# Nanobody substitutions against 8-oxo-dGTP diphosphatase

The target is 8-oxo-dGTP diphosphatase from Micrococcales.

Target sequence: MSQALEGGGCQIILVAADGAVLLQLRDDKDWIPYPGMWAVPGGMLEPGESPLDCIVREVREELGVDLAPEVVVHLETVVRSYGVEHTFTAPLDVPADEIVLTEGQRVDWFTPEQVAQMHLAYEDDDVLAAFFAARA

Starting nanobody, numbered sequentially: EVQLVESGGGLVQPGGSLTLSCAASGFIFRFWIMAWYRQAPGKKRELVAGVTIDDTTGYMDSVKGRFTISRDNAKNSVYLQMNSLRAEDTAVYYCAAVDVRTGRPKYWGQGTLVTVSS

Backbone model:
């Protein structure tokens, strides 16, 4: 299957009961894309990994959270510079201070109003705007 | 099976030059940040240089102007040209593939030793 070798990335809009979304602050290094900017959580697919398996793994690795695959919903797949990007959503109702962080990471919950005033990494501004509009 | 294989290490006098090479396989090379790290005896492994998927480069302060990282996507290879070598550059050098989304190294080579000694 040729697509198993293409690579690409996964990202997820984790949404709380009050409609806030979880964002992750990127490292401020000049040799990575979008340094020091907020983004939805995500990561690159490993060889042979399905997008669903990838996003469940990335949430576990980055946030210490075990998402049930059954609650993860695929929203879209688009082309980006590092291959295709698969966007998912899932509910998560965990306070930010209870999320297990790897060294150097920051996460927090942001309301739709807060997100509207932010400049986010990638096309996450547009992705989240569409997500919030669809839920309204 | 991802593989990163470093070569080009060795013994060199202060002020000398070496070129390190890293051959990659088992993943789509052009979609990953590539980097060189090093670890001297008794020290933590540290980032030396990185090159992004659009060929933007970055260097640790102590090697700027002396080291040059480059990539060849057609050959699935990344290189580190090291000039004006100093005793403090003595270390095992590691090639790494870095996740472009997280900025964290995911795959590592076995390392190649560089010794700078008079």
């Amino acid at each position: 299957m040729s697509q198993a070798l293409e690579g690409g990335g996964c990202q997820i809009i984790l949404v709380a009961a009050d409609g806030a979304v979880l964002l992750q602050l990127r490292d401020d290094k000049d040799w990575i894309p979008y340094p020091g900017m907020w983004a939805v959580p995500g990561g690159m697919l490993e060889p042979g990994e399905s997008p669903l398996d990838c996003i469940v793994r990335e949430v576990r690795e980055e946030l210490g959270v075990d998402l049930a695959p059954e609650v993860v919903v695929h929203l879209e797949t688009v082309v980006r510079s590092y291959g295709v990007e698969h966007t998912f959503t899932a509910p998560l109702d965990v306070p930010a201070d209870e999320i297990v962080l790897t060294e150097g990471q920051r996460v927090d919950w942001f309301t739709p109003e807060q997100v509207a005033q932010m400049h986010l990494a990638y096309e996450d501004d547009d992705v989240l705007a569409a997500f919030f509009a669809a839920r309204a | 099976e991802v593989q990163l294989v470093e070569s080009g290490g060795g013994l060199v006098q202060p002020g000398g030059s070496l070129t390190l090479s890293c051959a990659a396989s088992g993943f789509i090379f052009r979609f990953w940040i590539m980097a060189w790290y090093r670890q001297a005896p008794g020290k933590k492994r540290e980032l030396v240089a990185g090159v992004t998927i659009d060929d933007t480069t970055g260097y640790m302060d102590s090697v700027k102007g002396r080291f040059t990282i480059s990539r060849d996507n057609a050959k699935n290879s990344v290189y580190l040209q090291m000039n004006s070598l100093r005793a403090e550059d003595t270390a095992v050098y590691y090639c790494a593939a870095v996740d472009v989304r997280t900025g964290r190294p995911k795959y590592w080579g076995q390392g190649t030793l560089v010794t700078v000694s008079s």

All structures and binding effects here are computed rather than measured, so they could be mistaken.

## D99I and R101Q

In the binder's CDR3, D99 hydrogen-bonds to the backbone of target M44, while R101 bonds to target R26, V40 and Y82. For the D99I and R101Q variant, predicted affinity falls far below that of the start. No reliable pose emerges. Lost hydrogen bonds are a plausible cause, but neither substitution can be singled out.

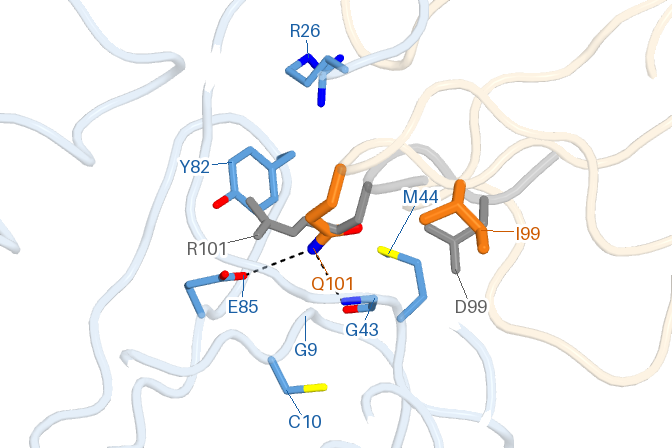
D99I and R101Q near target R26, M44 and Y82, with old side chains gray, new ones orange and target residues blue. These views use one predicted model apiece and draw its polar contacts as dashes; the text follows the consensus of the predictions, so the two can differ.

## V98N

V98 in CDR3 rests against target W31. V98N modifies the binder here, and its computed affinity falls. The binding geometry is uncertain, though a polar amide may suit the indole ring less than valine does.

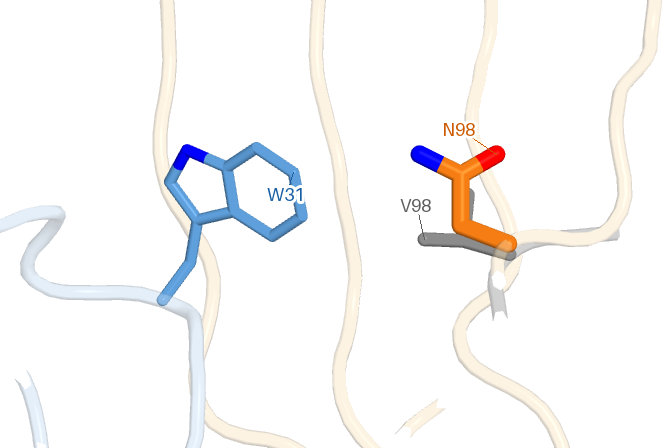
V98N beside target W31.

## D99N

Binder D99 bonds to the target's M44 backbone but lies near the like-charged E58. D99N, which removes the binder's charge here, is expected to weaken binding greatly. With no dependable pose, one can only infer that the carboxylate's hydrogen bonding outweighs any repulsion.

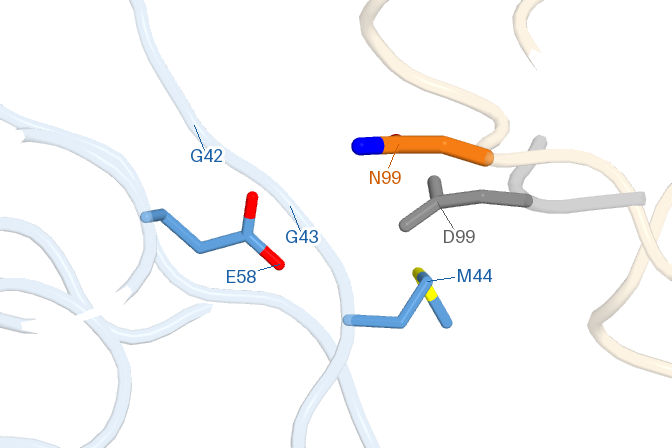
D99N near target G43, M44 and E58.

## F31I and R104T

F31 in CDR1 lies against target Y82 and G83, and R104 in CDR3 forms a salt bridge with target E62. With F31I and R104T, binding drops sharply, per the model. The complex is not placed with confidence; losing the ring, the charge or both could be responsible.

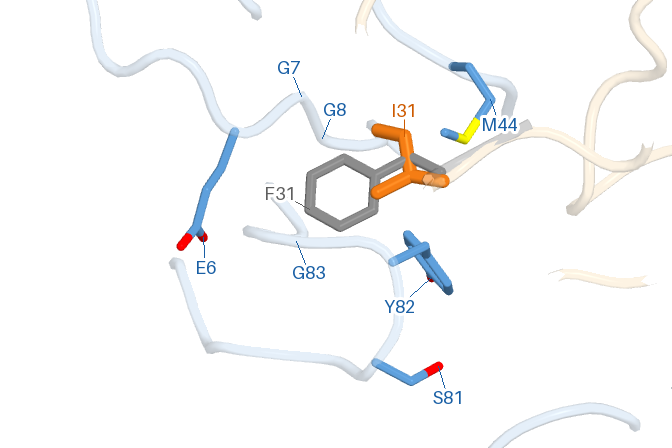
F31I near target G7, Y82 and G83.

## W32Y and V100P

W32 in CDR1 touches target M44. V100 in CDR3 contacts target P33, M44 and Y82, and its backbone bonds to R26. According to the prediction, W32Y with V100P makes the binder worse at holding the target. No trustworthy pose results. Proline may distort the loop, or the smaller aromatic may cover M44 less well.

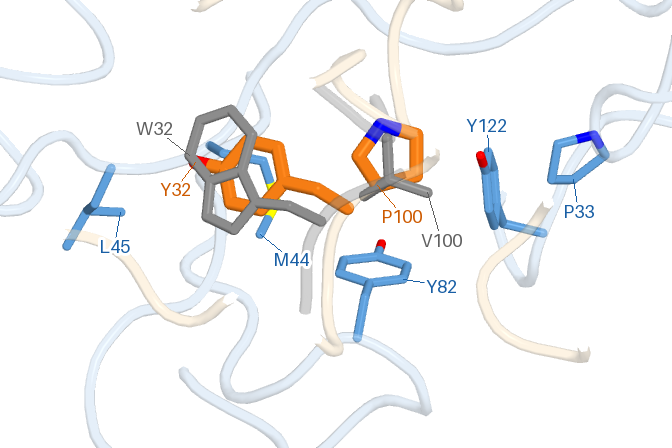
W32Y and V100P near target P33, M44 and Y82.

## R101K

Binder R101 runs along target G42, G43 and M44, hydrogen-bonding to R26, V40 and Y82. Taken alone, the R101K variant is predicted to bind more tightly than the start.

Lysine keeps the R26 and Y82 bonds, gives up the one to V40 and gains a salt bridge with target E85. Its compact charged tip probably meets that acid more readily than arginine's broad guanidinium. This becomes the best design so far, and R101K carries forward.

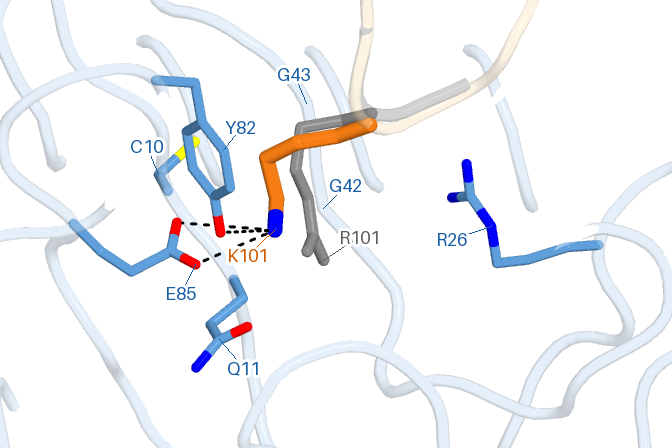
R101K among target R26, Y82 and E85.

## I33D

I33 in CDR1 contacts target W31 and I32. For the I33D variant, modelled affinity stays about level with the best design so far. Aspartate still touches W31, while the I32 contact and some CDR3 packing disappear. The position apparently does not require a hydrophobic side chain. I33 stays for now.

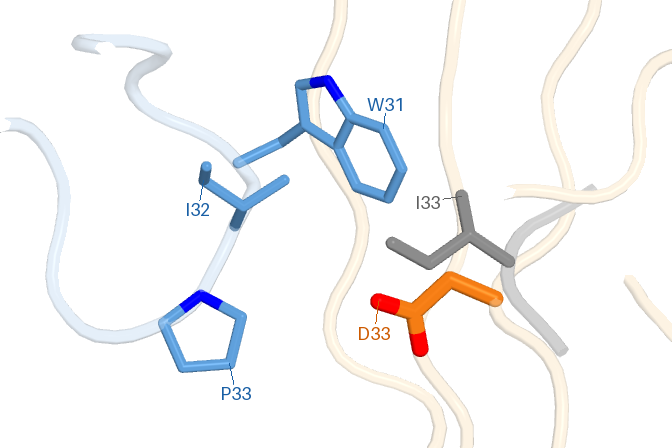
I33D beside target W31, I32 and P33.

## I33D and G103T

Binder I33 sits on target W31 and I32, whereas G103 in CDR3 only grazes target D27, K29, W31 and I32. I33D and G103T together modify the binder, and its predicted affinity rises.

T103 hydrogen-bonds to D27 and leans on I32. D33 keeps W31, though binder V98 and V100 lose target W31 and P33, respectively. Since I33D alone is neutral, the gain likely comes from threonine reaching a surface that glycine leaves bare. Both substitutions carry forward.

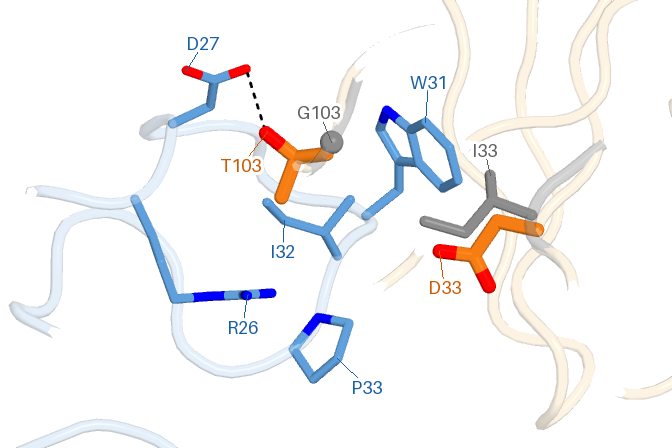
I33D and G103T near target D27, W31 and I32.

## I28V and T103D

I28 in CDR1 brushes target E6 and G7, and binder T103 bonds to target D27. I28V with T103D is expected to weaken binding.

V28 scarcely reaches G7. D103 gains a salt bridge with target R26 but loses the D27 hydrogen bond, and binder D33 leaves target W31. Placing an acid against D27 may cost more than the bridge returns, although I28V could contribute.

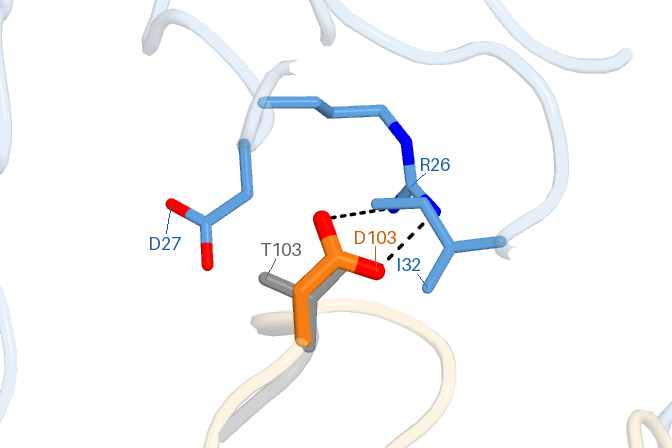
T103D near target R26, D27 and I32.

## D99N and V100K

Binder D99 holds the target's M44 backbone, and V100 nestles against target M44 and Y82. With D99N and V100K, binding drops steeply, per the model. There is no reliable pose to inspect. D99N already causes a large predicted loss in the starting design, so this says little about lysine at position 100.

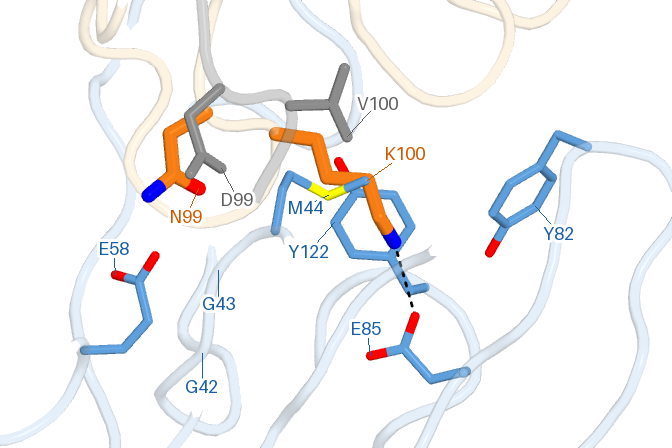
D99N and V100K near target M44, E58 and Y82.

## G50L

G50 in CDR2 makes only glancing contact with target W31. According to the prediction, G50L leaves the binder worse at holding the target. Leucine reaches W31, but binder D33 and T52 both lose it, suggesting that the added bulk displaces existing contacts.

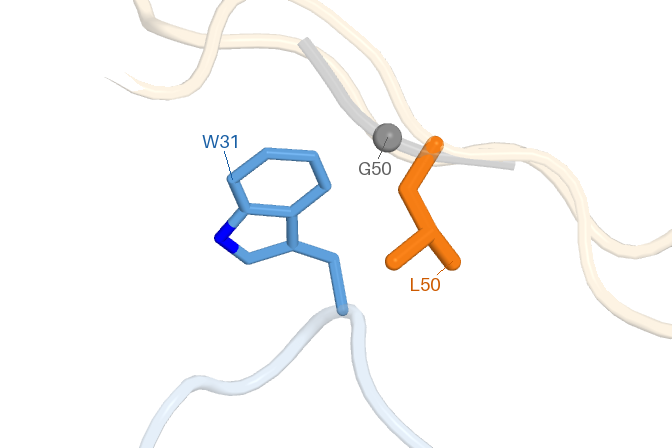
G50L beside target W31.

## I28A and T52S

Binder I28 skims target E6 and G7, and T52 in CDR2 rests on target W31. The I28A and T52S variant is predicted to bind more tightly than the best design so far.

A28 settles against E6, and S52 retains W31. Binder L47 gains contact with target K29, as does T103 with target R26. Smaller side chains may permit a closer fit, though the credit cannot be divided. Both carry forward.

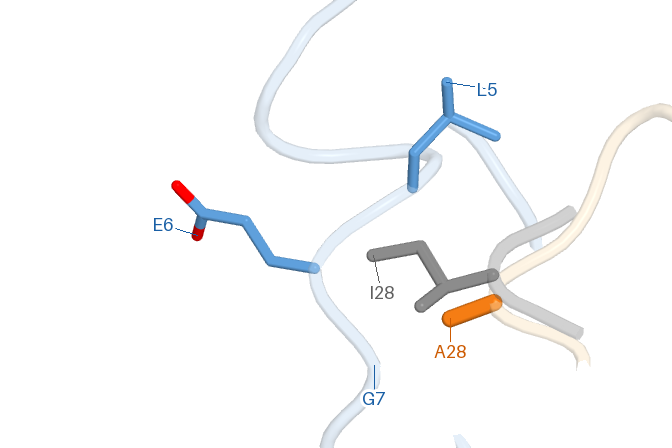
I28A near target L5, E6 and G7.

## G26Q and T102R

G26 in CDR1 lightly touches target L5 and P47, and T102 in CDR3 lies against target E62. For the G26Q and T102R variant, computed affinity falls relative to the best design so far.

Q26 hardly meets P47. R102 forms salt bridges with target E58, E61 and E62, but approaches the positive R57, and binder R104 switches from target E62 to D27. Those costs, or the loss of glycine's flexibility, may outweigh the new bridges.

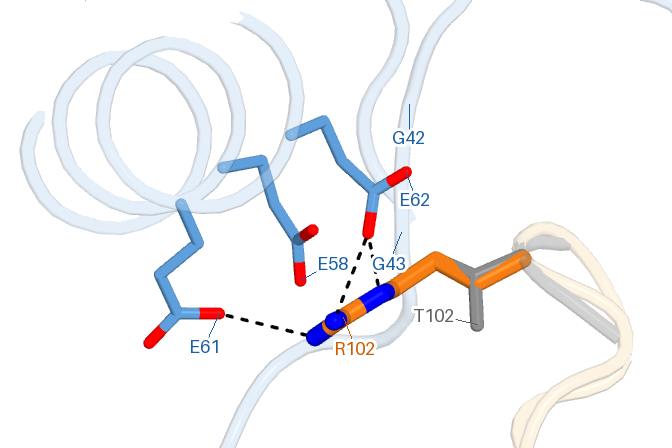
T102R near target E58, E61 and E62.

## G26I and G50M

Binder G26 is at the edge of target L5 and P47, and G50 just reaches target W31. G26I and G50M replace both glycines, and predicted affinity falls a long way.

I26 finds no lasting contact. M50 presses on W31, while binder D33 loses that ring, F31 loses target G7 and L47 loses target K29. The resemblance to G50L suggests crowding, possibly compounded by backbone strain at position 26.

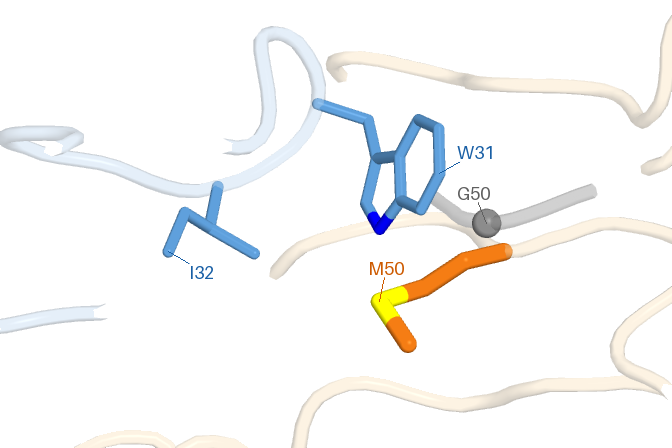
G50M beside target W31 and I32.

## G26I and T102S

Binder G26 has little contact with the target, while binder T102 touches target E62. G26I with T102S is expected to weaken binding greatly.

I26 again lacks a steady partner, and S102 keeps E62. Binder K101 loses target M44, and K106 trades its bridge to target E46 for one to E58. The local contacts do not explain so large a loss. Replacing G26 is a recurring suspect, but it is never tested alone.

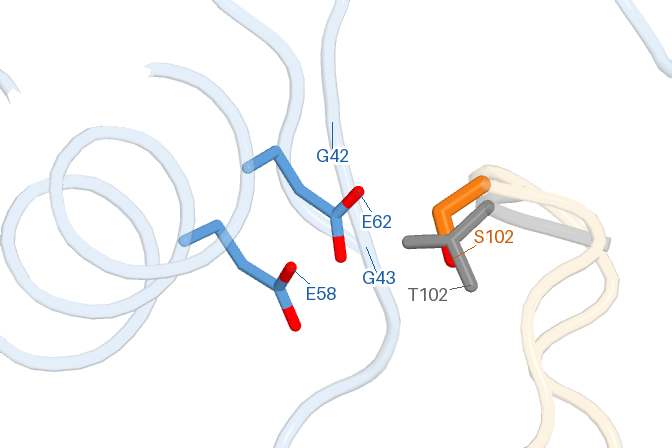
T102S near target G43, E58 and E62.

## F31Y and G58I

Binder F31 fits against target E6, G7, Y82 and G83, and G58 in CDR2 grazes target D30 and W31. With F31Y and G58I, binding drops heavily, per the model.

Y31 loses E6, and I58 contacts W31. Binder K101 loses its hydrogen bond to target Q11 and its packing against E85. Either the added hydroxyl or the bulk near W31 may shift the binder enough to disturb that lysine.

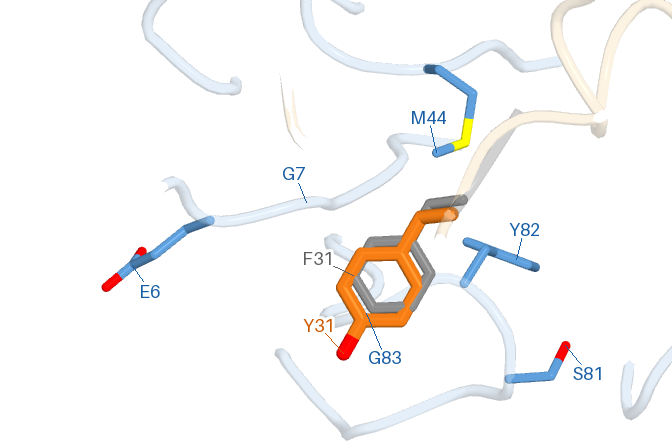
F31Y among target E6, G7, Y82 and G83.

## What the target favors

The best design overall combines I28A, I33D, T52S, R101K and G103T, and is predicted to bind far better than the start.

Final sequence: EVQLVESGGGLVQPGGSLTLSCAASGFAFRFWDMAWYRQAPGKKRELVAGVSIDDTTGYMDSVKGRFTISRDNAKNSVYLQMNSLRAEDTAVYYCAAVDVKTTRPKYWGQGTLVTVSS

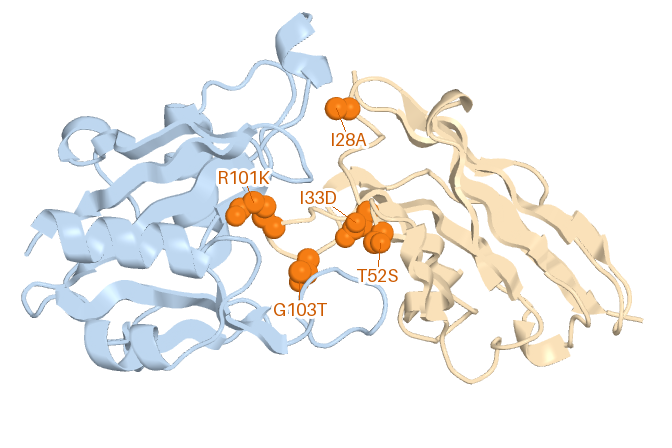
The final complex, with the target pale blue, the binder pale orange and side chains that differ from the start as orange spheres.

The predictions favor an interface carried by CDR3. They prefer aspartate at 99 for the target's M44 backbone, lysine at 101 for target Q11, Y82 and E85, and threonine at 103 for target D27 and I32. Binder V100 supplies hydrophobic contact with target M44 and Y82, while R104 pairs with target E62 and K106 with E46 and E61.

Outside CDR3, the favored design keeps aromatic F31 against target Y82 and W32 against target M44, with small residues at 28 and 52. Position 33 accepts either isoleucine or aspartate.

The predictions argue against asparagine at 98 or 99 and against bulk at 50, where target W31 seems to need room. Replacing binder G26, F31 or G58, or placing an acid at 103, also looks risky, though that evidence comes only from paired substitutions. Additional salt bridges do not by themselves ensure better predicted binding.